The target is a sulfotransferase family protein from Halalkalibacterium halodurans.

Target sequence: MPDFAKQGPIVIGGVGGSGTRLIAEIVMDMGFYLGDMLNQSKDLLYFSLLFKRPIWFSKVVNLNEQEIFRGLKILENRLTTQKKLTGNDIKFIEKAAQTYRNGDLLAQKIKRNMLSPNPINRQLYQGWGWKEPNAHLYLPYIHRYFPNVRYIHVIRNGLNMAFSKNQQQLFNWGPLFGVTIPNNSMMIPNASLTYWIKANERAVMYGTKQMKDRFLLIHFDQLCVNPTPQLQKLAEFLAVDDGAFDEWSEKIDPAAATLKYKEADLRKFHPNDLEKVRTLGFKAI

Starting minibinder: MYTKEEIKEMKKIYNAALHKVMILQEKLQKGEKLTEEETKQLIEGQNIPKEIYDALPPTVINGD

Co-folded model of the target and the binder:
Amino acid sequence: MPDFAKQGPIVIGGVGGSGTRLIAEIVMDMGFYLGDMLNQSKDLLYFSLLFKRPIWFSKVVNLNEQEIFRGLKILENRLTTQKKLTGNDIKFIEKAAQTYRNGDLLAQKIKRNMLSPNPINRQLYQGWGWKEPNAHLYLPYIHRYFPNVRYIHVIRNGLNMAFSKNQQQLFNWGPLFGVTIPNNSMMIPNASLTYWIKANERAVMYGTKQMKDRFLLIHFDQLCVNPTPQLQKLAEFLAVDDGAFDEWSEKIDPAAATLKYKEADLRKFHPNDLEKVRTLGFKAI
Amino acid sequence: MYTKEEIKEMKKIYNAALHKVMILQEKLQKGEKLTEEETKQLIEGQNIPKEIYDALPPTVINGD
Repeated sequence: MPDFAKQGPIVIGGVGGSGTRLIAEIVMDMGFYLGDMLNQSKDLLYFSLLFKRPIWFSKVVNLNEQEIFRGLKILENRLTTQKKLTGNDIKFIEKAAQTYRNGDLLAQKIKRNMLSPNPINRQLYQGWGWKEPNAHLYLPYIHRYFPNVRYIHVIRNGLNMAFSKNQQQLFNWGPLFGVTIPNNSMMIPNASLTYWIKANERAVMYGTKQMKDRFLLIHFDQLCVNPTPQLQKLAEFLAVDDGAFDEWSEKIDPAAATLKYKEADLRKFHPNDLEKVRTLGFKAI
Repeated sequence: MYTKEEIKEMKKIYNAALHKVMILQEKLQKGEKLTEEETKQLIEGQNIPKEIYDALPPTVINGD
């Protein structure tokens, strides 16, 4: 087995709610180490602790990028070599644990695990990486720090997501993309769709223009109704020769691609937004 | 098009406005009630990040 610590990471991201859990499960079955400290959605909680901090992000993006690179250095260390952390690395983790979720019990549990992680049996894995939906927010920094990263972006029908009860991605990150968060709850689907458009346009533009063959776009809805072509693209992207496609297909629920809106619901959206949904590869009646 | 220095200044204005908006938005997400003044500040403050984001290339704000 090649030394996986010398490989670039496999990173899976997408607008929150895009189905990245499924891709993470398949990638782990392909033999990649995606960390041990996972939630039920297979998010790497190390990444969440260090980076799922919108107020901190607003302080460092564009102004103090070295803080982002310090976080990526710590993350790399914890997922690969696990060499002893410096005092400054420990301070960075402690500060993140105070601000992530206001330092709640989960934040403290993640901190303790990060400071004393389970050893990695690297011989069991052909590579390493992580899944956390919010990786797309940091994509240019991840690419600059890891020039050999392979990034998988999962995209799912934004019109379905616009009517979801869970809009955490919009409330956490909408202002970053210039999306106004409405007071009127009837307008939340509109803001959700605008965020979905802007976030995916940015990730796809950066991925196709800057990362090229290091970027893979997975269409969640197409994967659900016709798994094999998408699974073949994924296996080729990850250099996996002996795919268990039948076993991976069994993880997939075709009903997950069922449209959750009626044609009449589309009348509330601006025609320009509906055209952008189509350009991103989805029907918008 | 904007000069390099104009972009740098726009980024500073954007980050300052964004930071204020995100503090108030986080209070709402936690279920805290905003005062009338805070609500007004949130609504009015969101316009500055939107205007600057729309004026700049999409990749500039995120360190591209």

Every structure and binding effect described here is computed, not measured.

## Position 23

The first mutant changes Ile23 to Val in the binder's first helix. The starting design has no reliably predicted pose, so Ile23 has no assignable contacts.

With this mutation, the binder is predicted to bind far better. Val23 rests against the target's Ile55, where a shorter hydrophobic side chain may fit more easily. This mutant becomes the parent, the design that further mutations build on.

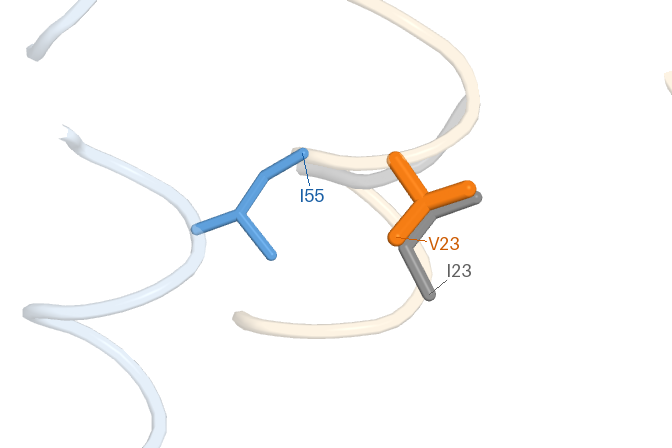
Ile23 to Val beside the target's Ile55, with the old side chain gray, the new one orange and target residues blue. Each close-up shows one of several predicted models, with close polar atoms joined by dashes; the text goes by what most predictions agree on, which may be fewer bonds.

## Positions 15, 21 and 22

Next come Asn15 to Val, Val21 to Ala and Met22 to Phe. On the target, Asn15 hydrogen-bonds to Asn62 and the backbone of Ser58 and Val61, Val21 touches Pro175, and Met22 touches Pro54 and Ile55.

When these enter the parent, predicted binding declines. The pose shifts: Phe22 reaches the target's Trp173, Pro175 and Leu176, but Val15 cannot keep the hydrogen bonds and Ala21 only grazes Pro175. Either loss could contribute. The parent stays.

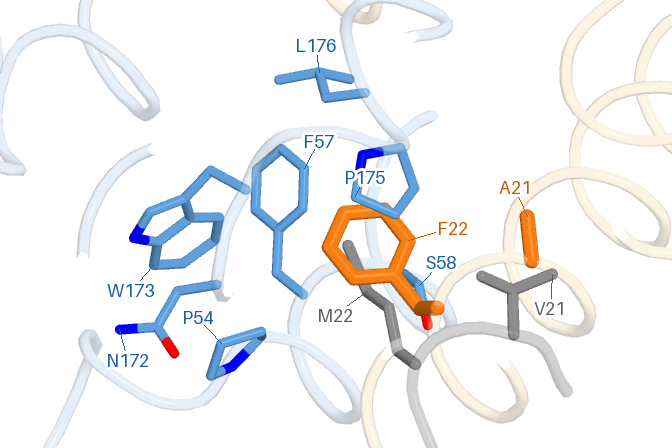
Met22 to Phe and Val21 to Ala, with target residues including Pro54, Trp173 and Pro175.

## Positions 53, 62 and 64

This mutant combines Tyr53 to His, Asn62 to Lys and Asp64 to Asn. Tyr53 lies against the target's Phe177 and Gly178, the binder's Asn62 makes several hydrogen bonds, and Asp64 forms a salt bridge with the target's Arg202.

Introducing them sharply lowers predicted affinity. The pose moves, and all three new residues make little or no contact. Removing an acid and adding a base near Arg202 plausibly hurts, as could shrinking the ring. None is kept.

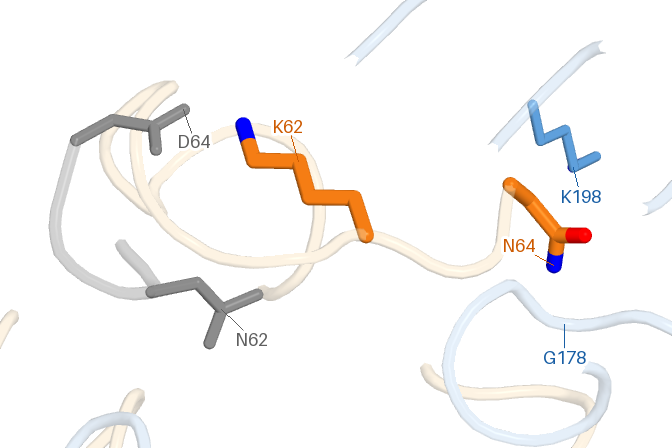
Asn62 to Lys and Asp64 to Asn in superimposed designs, with the target's Gly178 and Lys198.

## Positions 22, 30 and 58

Here Met22 to Phe joins Lys30 to Asn and Pro58 to Met. Met22 contacts the target's Pro54 and Ile55, Lys30 contacts its Asn102, and Pro58 has no steady partner.

The binder ends up binding better in the model. Phe22 keeps both partners and adds the target's Ser58 and Pro175, Met58 reaches Arg202, and Asn30 hardly meets Asn102. Extra packing probably helps, though no single mutation can claim the credit. All three carry forward.

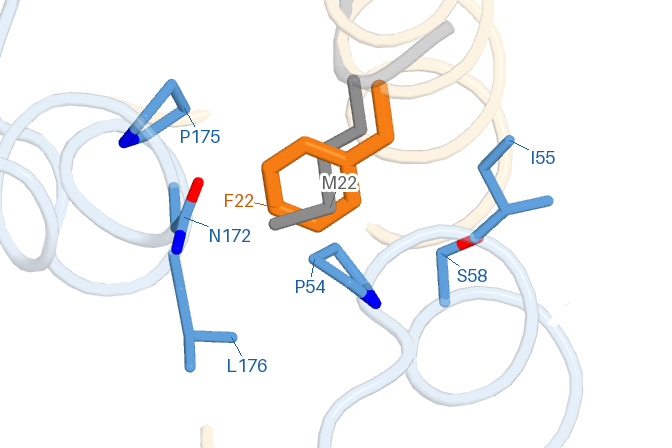
Met22 to Phe, with target residues including Pro54, Ile55, Ser58 and Pro175.

## Position 21

Now Val21 to Ala is tried alone. Val21 sits against the target's Pro175.

The bottom line is poorer predicted binding. Ala21 scarcely reaches the proline, the pose shifts, and the binder's Tyr14 loses its hydrogen bond to the target's Leu176 backbone. Valine's two extra methyl groups seem to steady the helix, so Val21 stays.

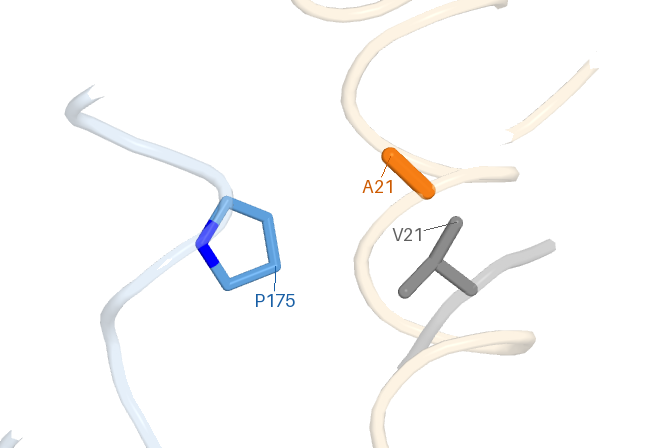
Val21 to Ala beside the target's Pro175.

## Positions 15, 26 and 51

The mutations are Asn15 to Val, Glu26 to Asp and Glu51 to Lys. Asn15 hydrogen-bonds to the target's backbone at Ser58 and Val61, Glu26 leans on its Ile55, and Glu51 has no lasting contact.

Think of this set as a major downgrade to predicted binding. The binder docks differently, with Val15 on the target's Pro175 and Asp26 paired with Arg202, while Lys51 finds no partner. The new salt bridge apparently cannot make up for the old arrangement. The parent stands.

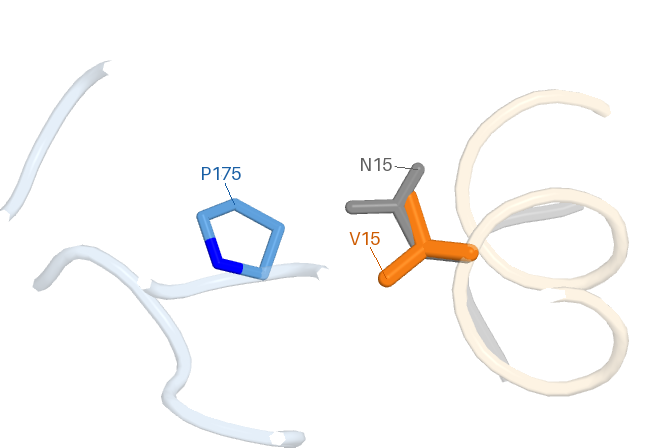
Asn15 to Val in superimposed designs, with the target's Pro175.

## Positions 15, 33 and 49

This time Asn15 to Val comes with Lys33 to Val and Pro49 to Ala. Asn15 has its backbone hydrogen bonds and touches the target's Leu63, Lys33 has no steady partner, and Pro49 brushes the target's Pro175 and Gly178.

If these changes are made, the binder is expected to bind better. Val15 and Ala49 only skim the target and Val33 stays clear, so their contacts don't explain the gain. Replacing a proline may steady the second helix, whose Tyr53 now reaches the target's Leu176. This is the new parent.

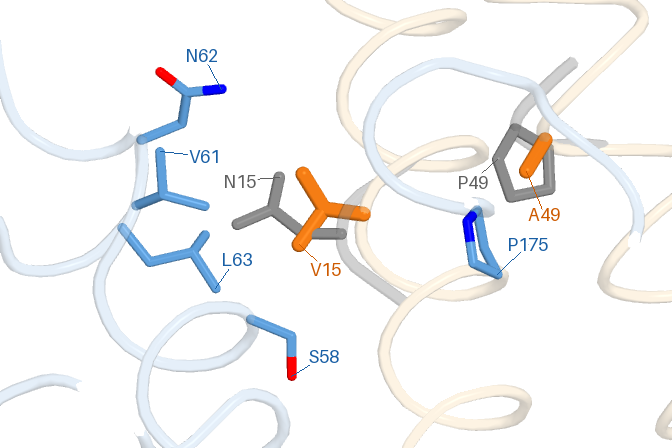
Asn15 to Val and Pro49 to Ala, with target residues including Ser58, Val61, Leu63 and Pro175.

## Position 53

The next mutation is Tyr53 to Ile. The tyrosine spans the target's Leu176, Phe177, Gly178 and Lys198.

When isoleucine goes in, predicted binding weakens. Ile53 retains only Phe177, and the binder's Gln29 and Gln46 lose hydrogen bonds. This patch seems to need a long aromatic side chain, beyond mere hydrophobicity. Tyr53 is retained.

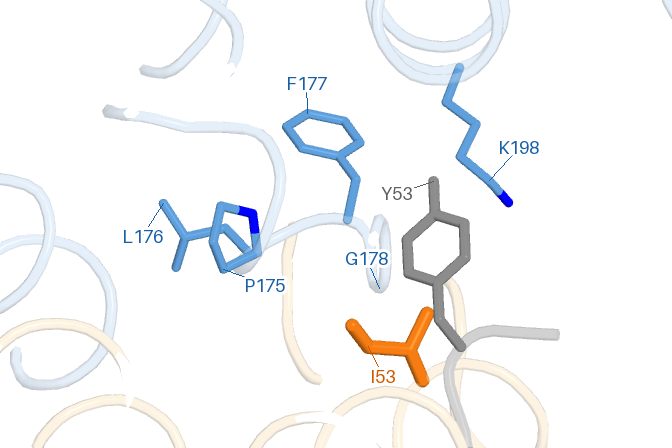
Tyr53 to Ile, with the target's Pro175, Leu176, Phe177, Gly178 and Lys198.

## Positions 26, 29 and 51

Glu26 to Asp and Glu51 to Lys return, alongside Gln29 to Asn. Glu26 touches the target's Ile55, Gln29 hydrogen-bonds to its Asn172, and Glu51 has no regular partner.

Introducing the trio greatly reduces computed affinity. In a different pose, Asp26 pairs with the target's Arg202, Asn29 meets Pro140, Tyr141 and Tyr206, and Lys51 remains unengaged. Both mutants sharing Asp26 and Lys51 dock differently, which implicates the pair without separating them. Nothing carries forward.

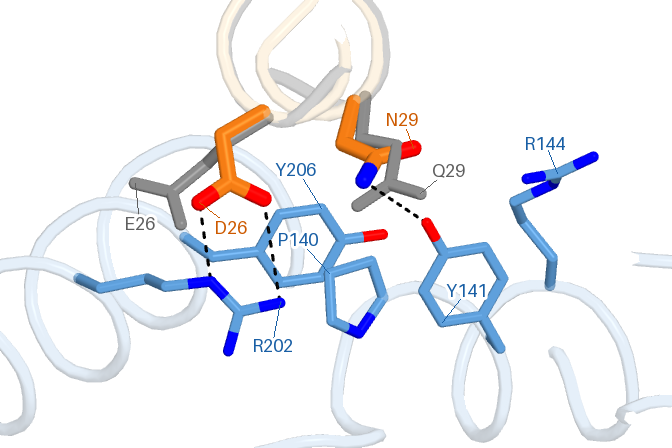
Gln29 to Asn and Glu26 to Asp in superimposed designs, with target residues including Tyr141, Arg202 and Tyr206.

## Positions 46, 53 and 58

This mutant makes Gln46 to Asp, Tyr53 to Lys and Met58 to His. On the target, Gln46 touches Thr180 and hydrogen-bonds to the Ile181 backbone, Tyr53 covers its patch, and Met58 lies against Glu201 and Arg202.

The binder ends up far worse in predicted binding, with no dependable pose. Three contact residues change at once, and a lysine near the target's Lys198 may add repulsion. The parent is unchanged.

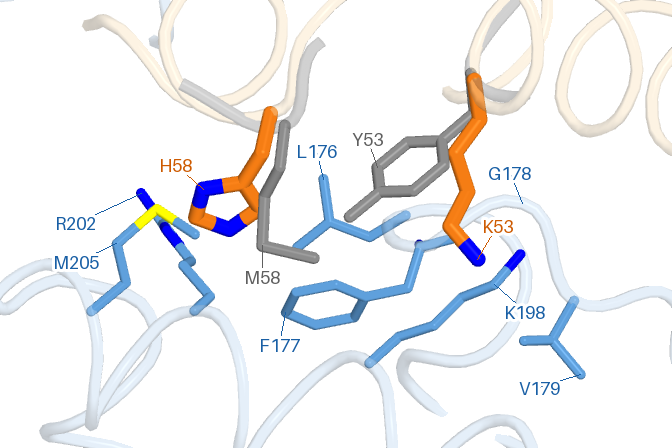
Tyr53 to Lys and Met58 to His in superimposed designs, with target residues including Phe177, Lys198 and Arg202.

## Position 54

Here the only mutation is Asp54 to Asn. The binder's Asp54 forms a salt bridge with the target's Lys198.

The bottom line is much poorer predicted binding, and the model cannot place the binder with confidence. Asparagine is similar in size but neutral, so the negative charge likely matters. Asp54 stays.

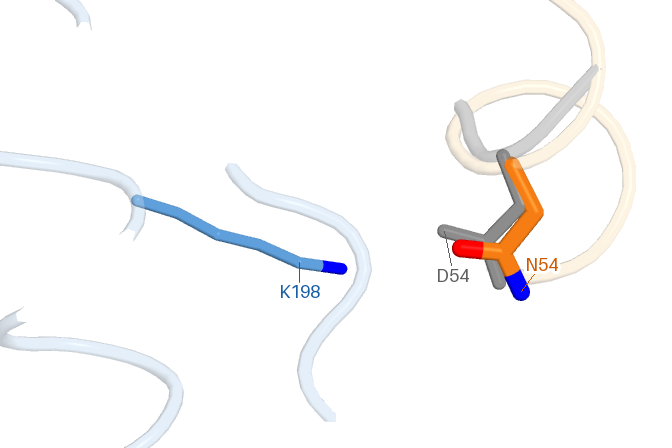
Asp54 to Asn in superimposed designs, with the target's Lys198.

## Position 22

Phe22 to Tyr adds a hydroxyl to a ring that nestles among the target's Pro54, Ile55, Ser58 and Pro175.

Think of it as a downgrade to predicted binding. Tyr22 gains a hydrogen bond to the target's Asn172 backbone, but leaves Ser58, while the binder's Val23 and Glu26 come off the target's Ile55. Accommodating the hydroxyl may cost neighboring packing. Phe22 remains.

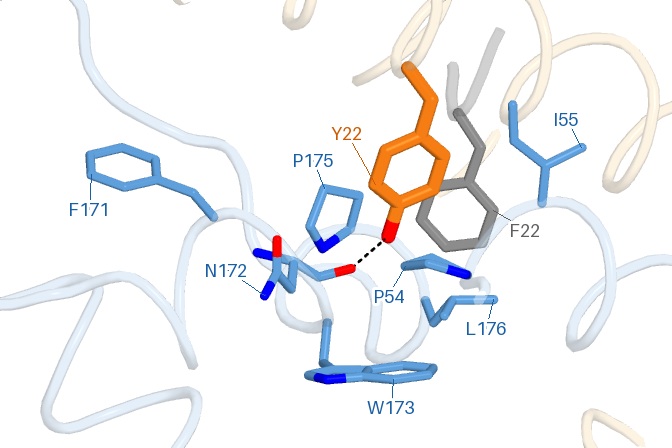
Phe22 to Tyr, with target residues including Pro54, Ile55, Asn172 and Pro175.

## Positions 23, 26 and 30

The mutations are Val23 to Ile, Glu26 to Asp and Asn30 to Lys. Val23 and Glu26 both rest on the target's Ile55, and Asn30 grazes its Asn102.

If all three are made, the binder is predicted to bind far worse. Neither Ile23 nor Asp26 holds a contact, and Lys30 still only grazes Asn102. Losing the grip on Ile55 is a likely cause, consistent with the first mutant. The parent stays.

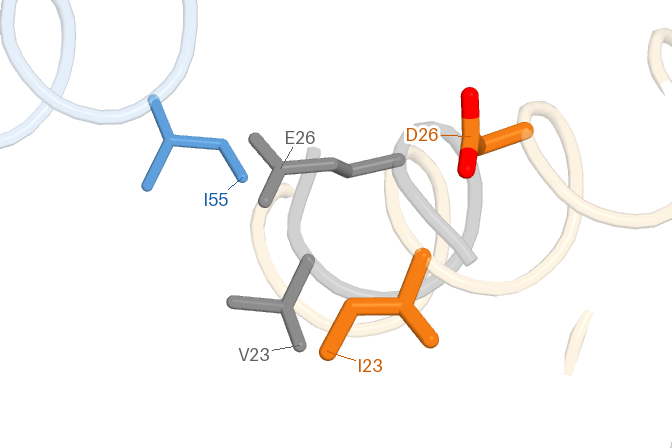
Glu26 to Asp and Val23 to Ile beside the target's Ile55.

## Positions 15, 46 and 58

This mutant has Val15 to Tyr, Gln46 to Met and Met58 to Ile. Val15 skims the target, Gln46 engages its Thr180 and Ile181, and Met58 touches its Glu201 and Arg202.

When these are introduced, predicted binding holds about steady. On the target, Tyr15 contacts Ser58, Val61, Asn62 and Leu176, Met46 contacts Pro175 and Thr180, and Ile58 contacts Leu176, Phe177 and Arg202. That packing may offset the lost hydrogen bonds of Gln29 and Gln46 and the lost Asp54 salt bridge. The parent is kept.

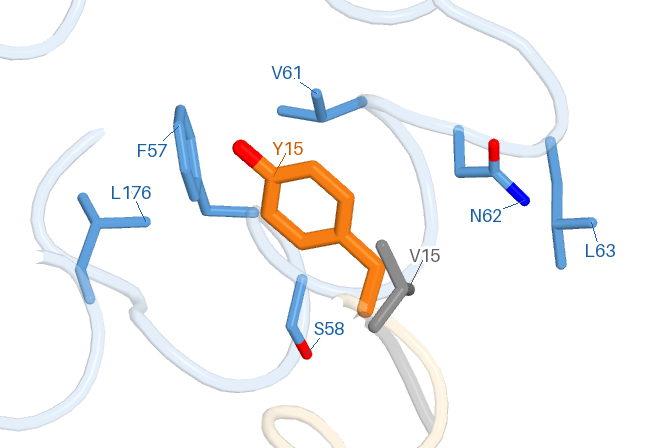
Val15 to Tyr, with target residues including Ser58, Val61, Asn62 and Leu176.

## What this target wants

The best design is the seventh mutant, with a confidently modelled interface and far better predicted binding than the start. It carries Val15, Phe22, Val23, Asn30, Val33, Ala49 and Met58.

Final sequence: MYTKEEIKEMKKIYVAALHKVFVLQEKLQNGEVLTEEETKQLIEGQNIAKEIYDALPMTVINGD

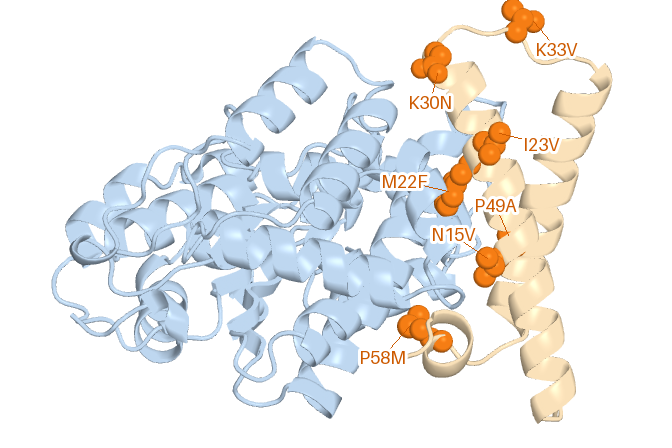
The final complex, with the target pale blue, the binder pale orange and side chains that differ from the start as orange spheres.

On the first helix, the predictions favor closely fitted hydrophobic side chains: Val21 on the target's Pro175, Phe22 between Pro54 and Pro175, and Val23 on Ile55. The binder's Leu18 adds packing, and Tyr14 and Gln29 supply hydrogen bonds.

Further along, they favor Tyr53 across the target's Leu176 to Gly178, Asp54 facing Lys198, and Met58 and Asp64 at Arg202. Binder positions 15, 46 and 58 look more forgiving, since they tolerate being changed together.

The predictions argue against Ala21, Ile23, Tyr22, a smaller side chain at 53 and a neutral Asn54. Asp26 also looks risky: every mutant carrying it fares far worse in the model, though it is never tested alone.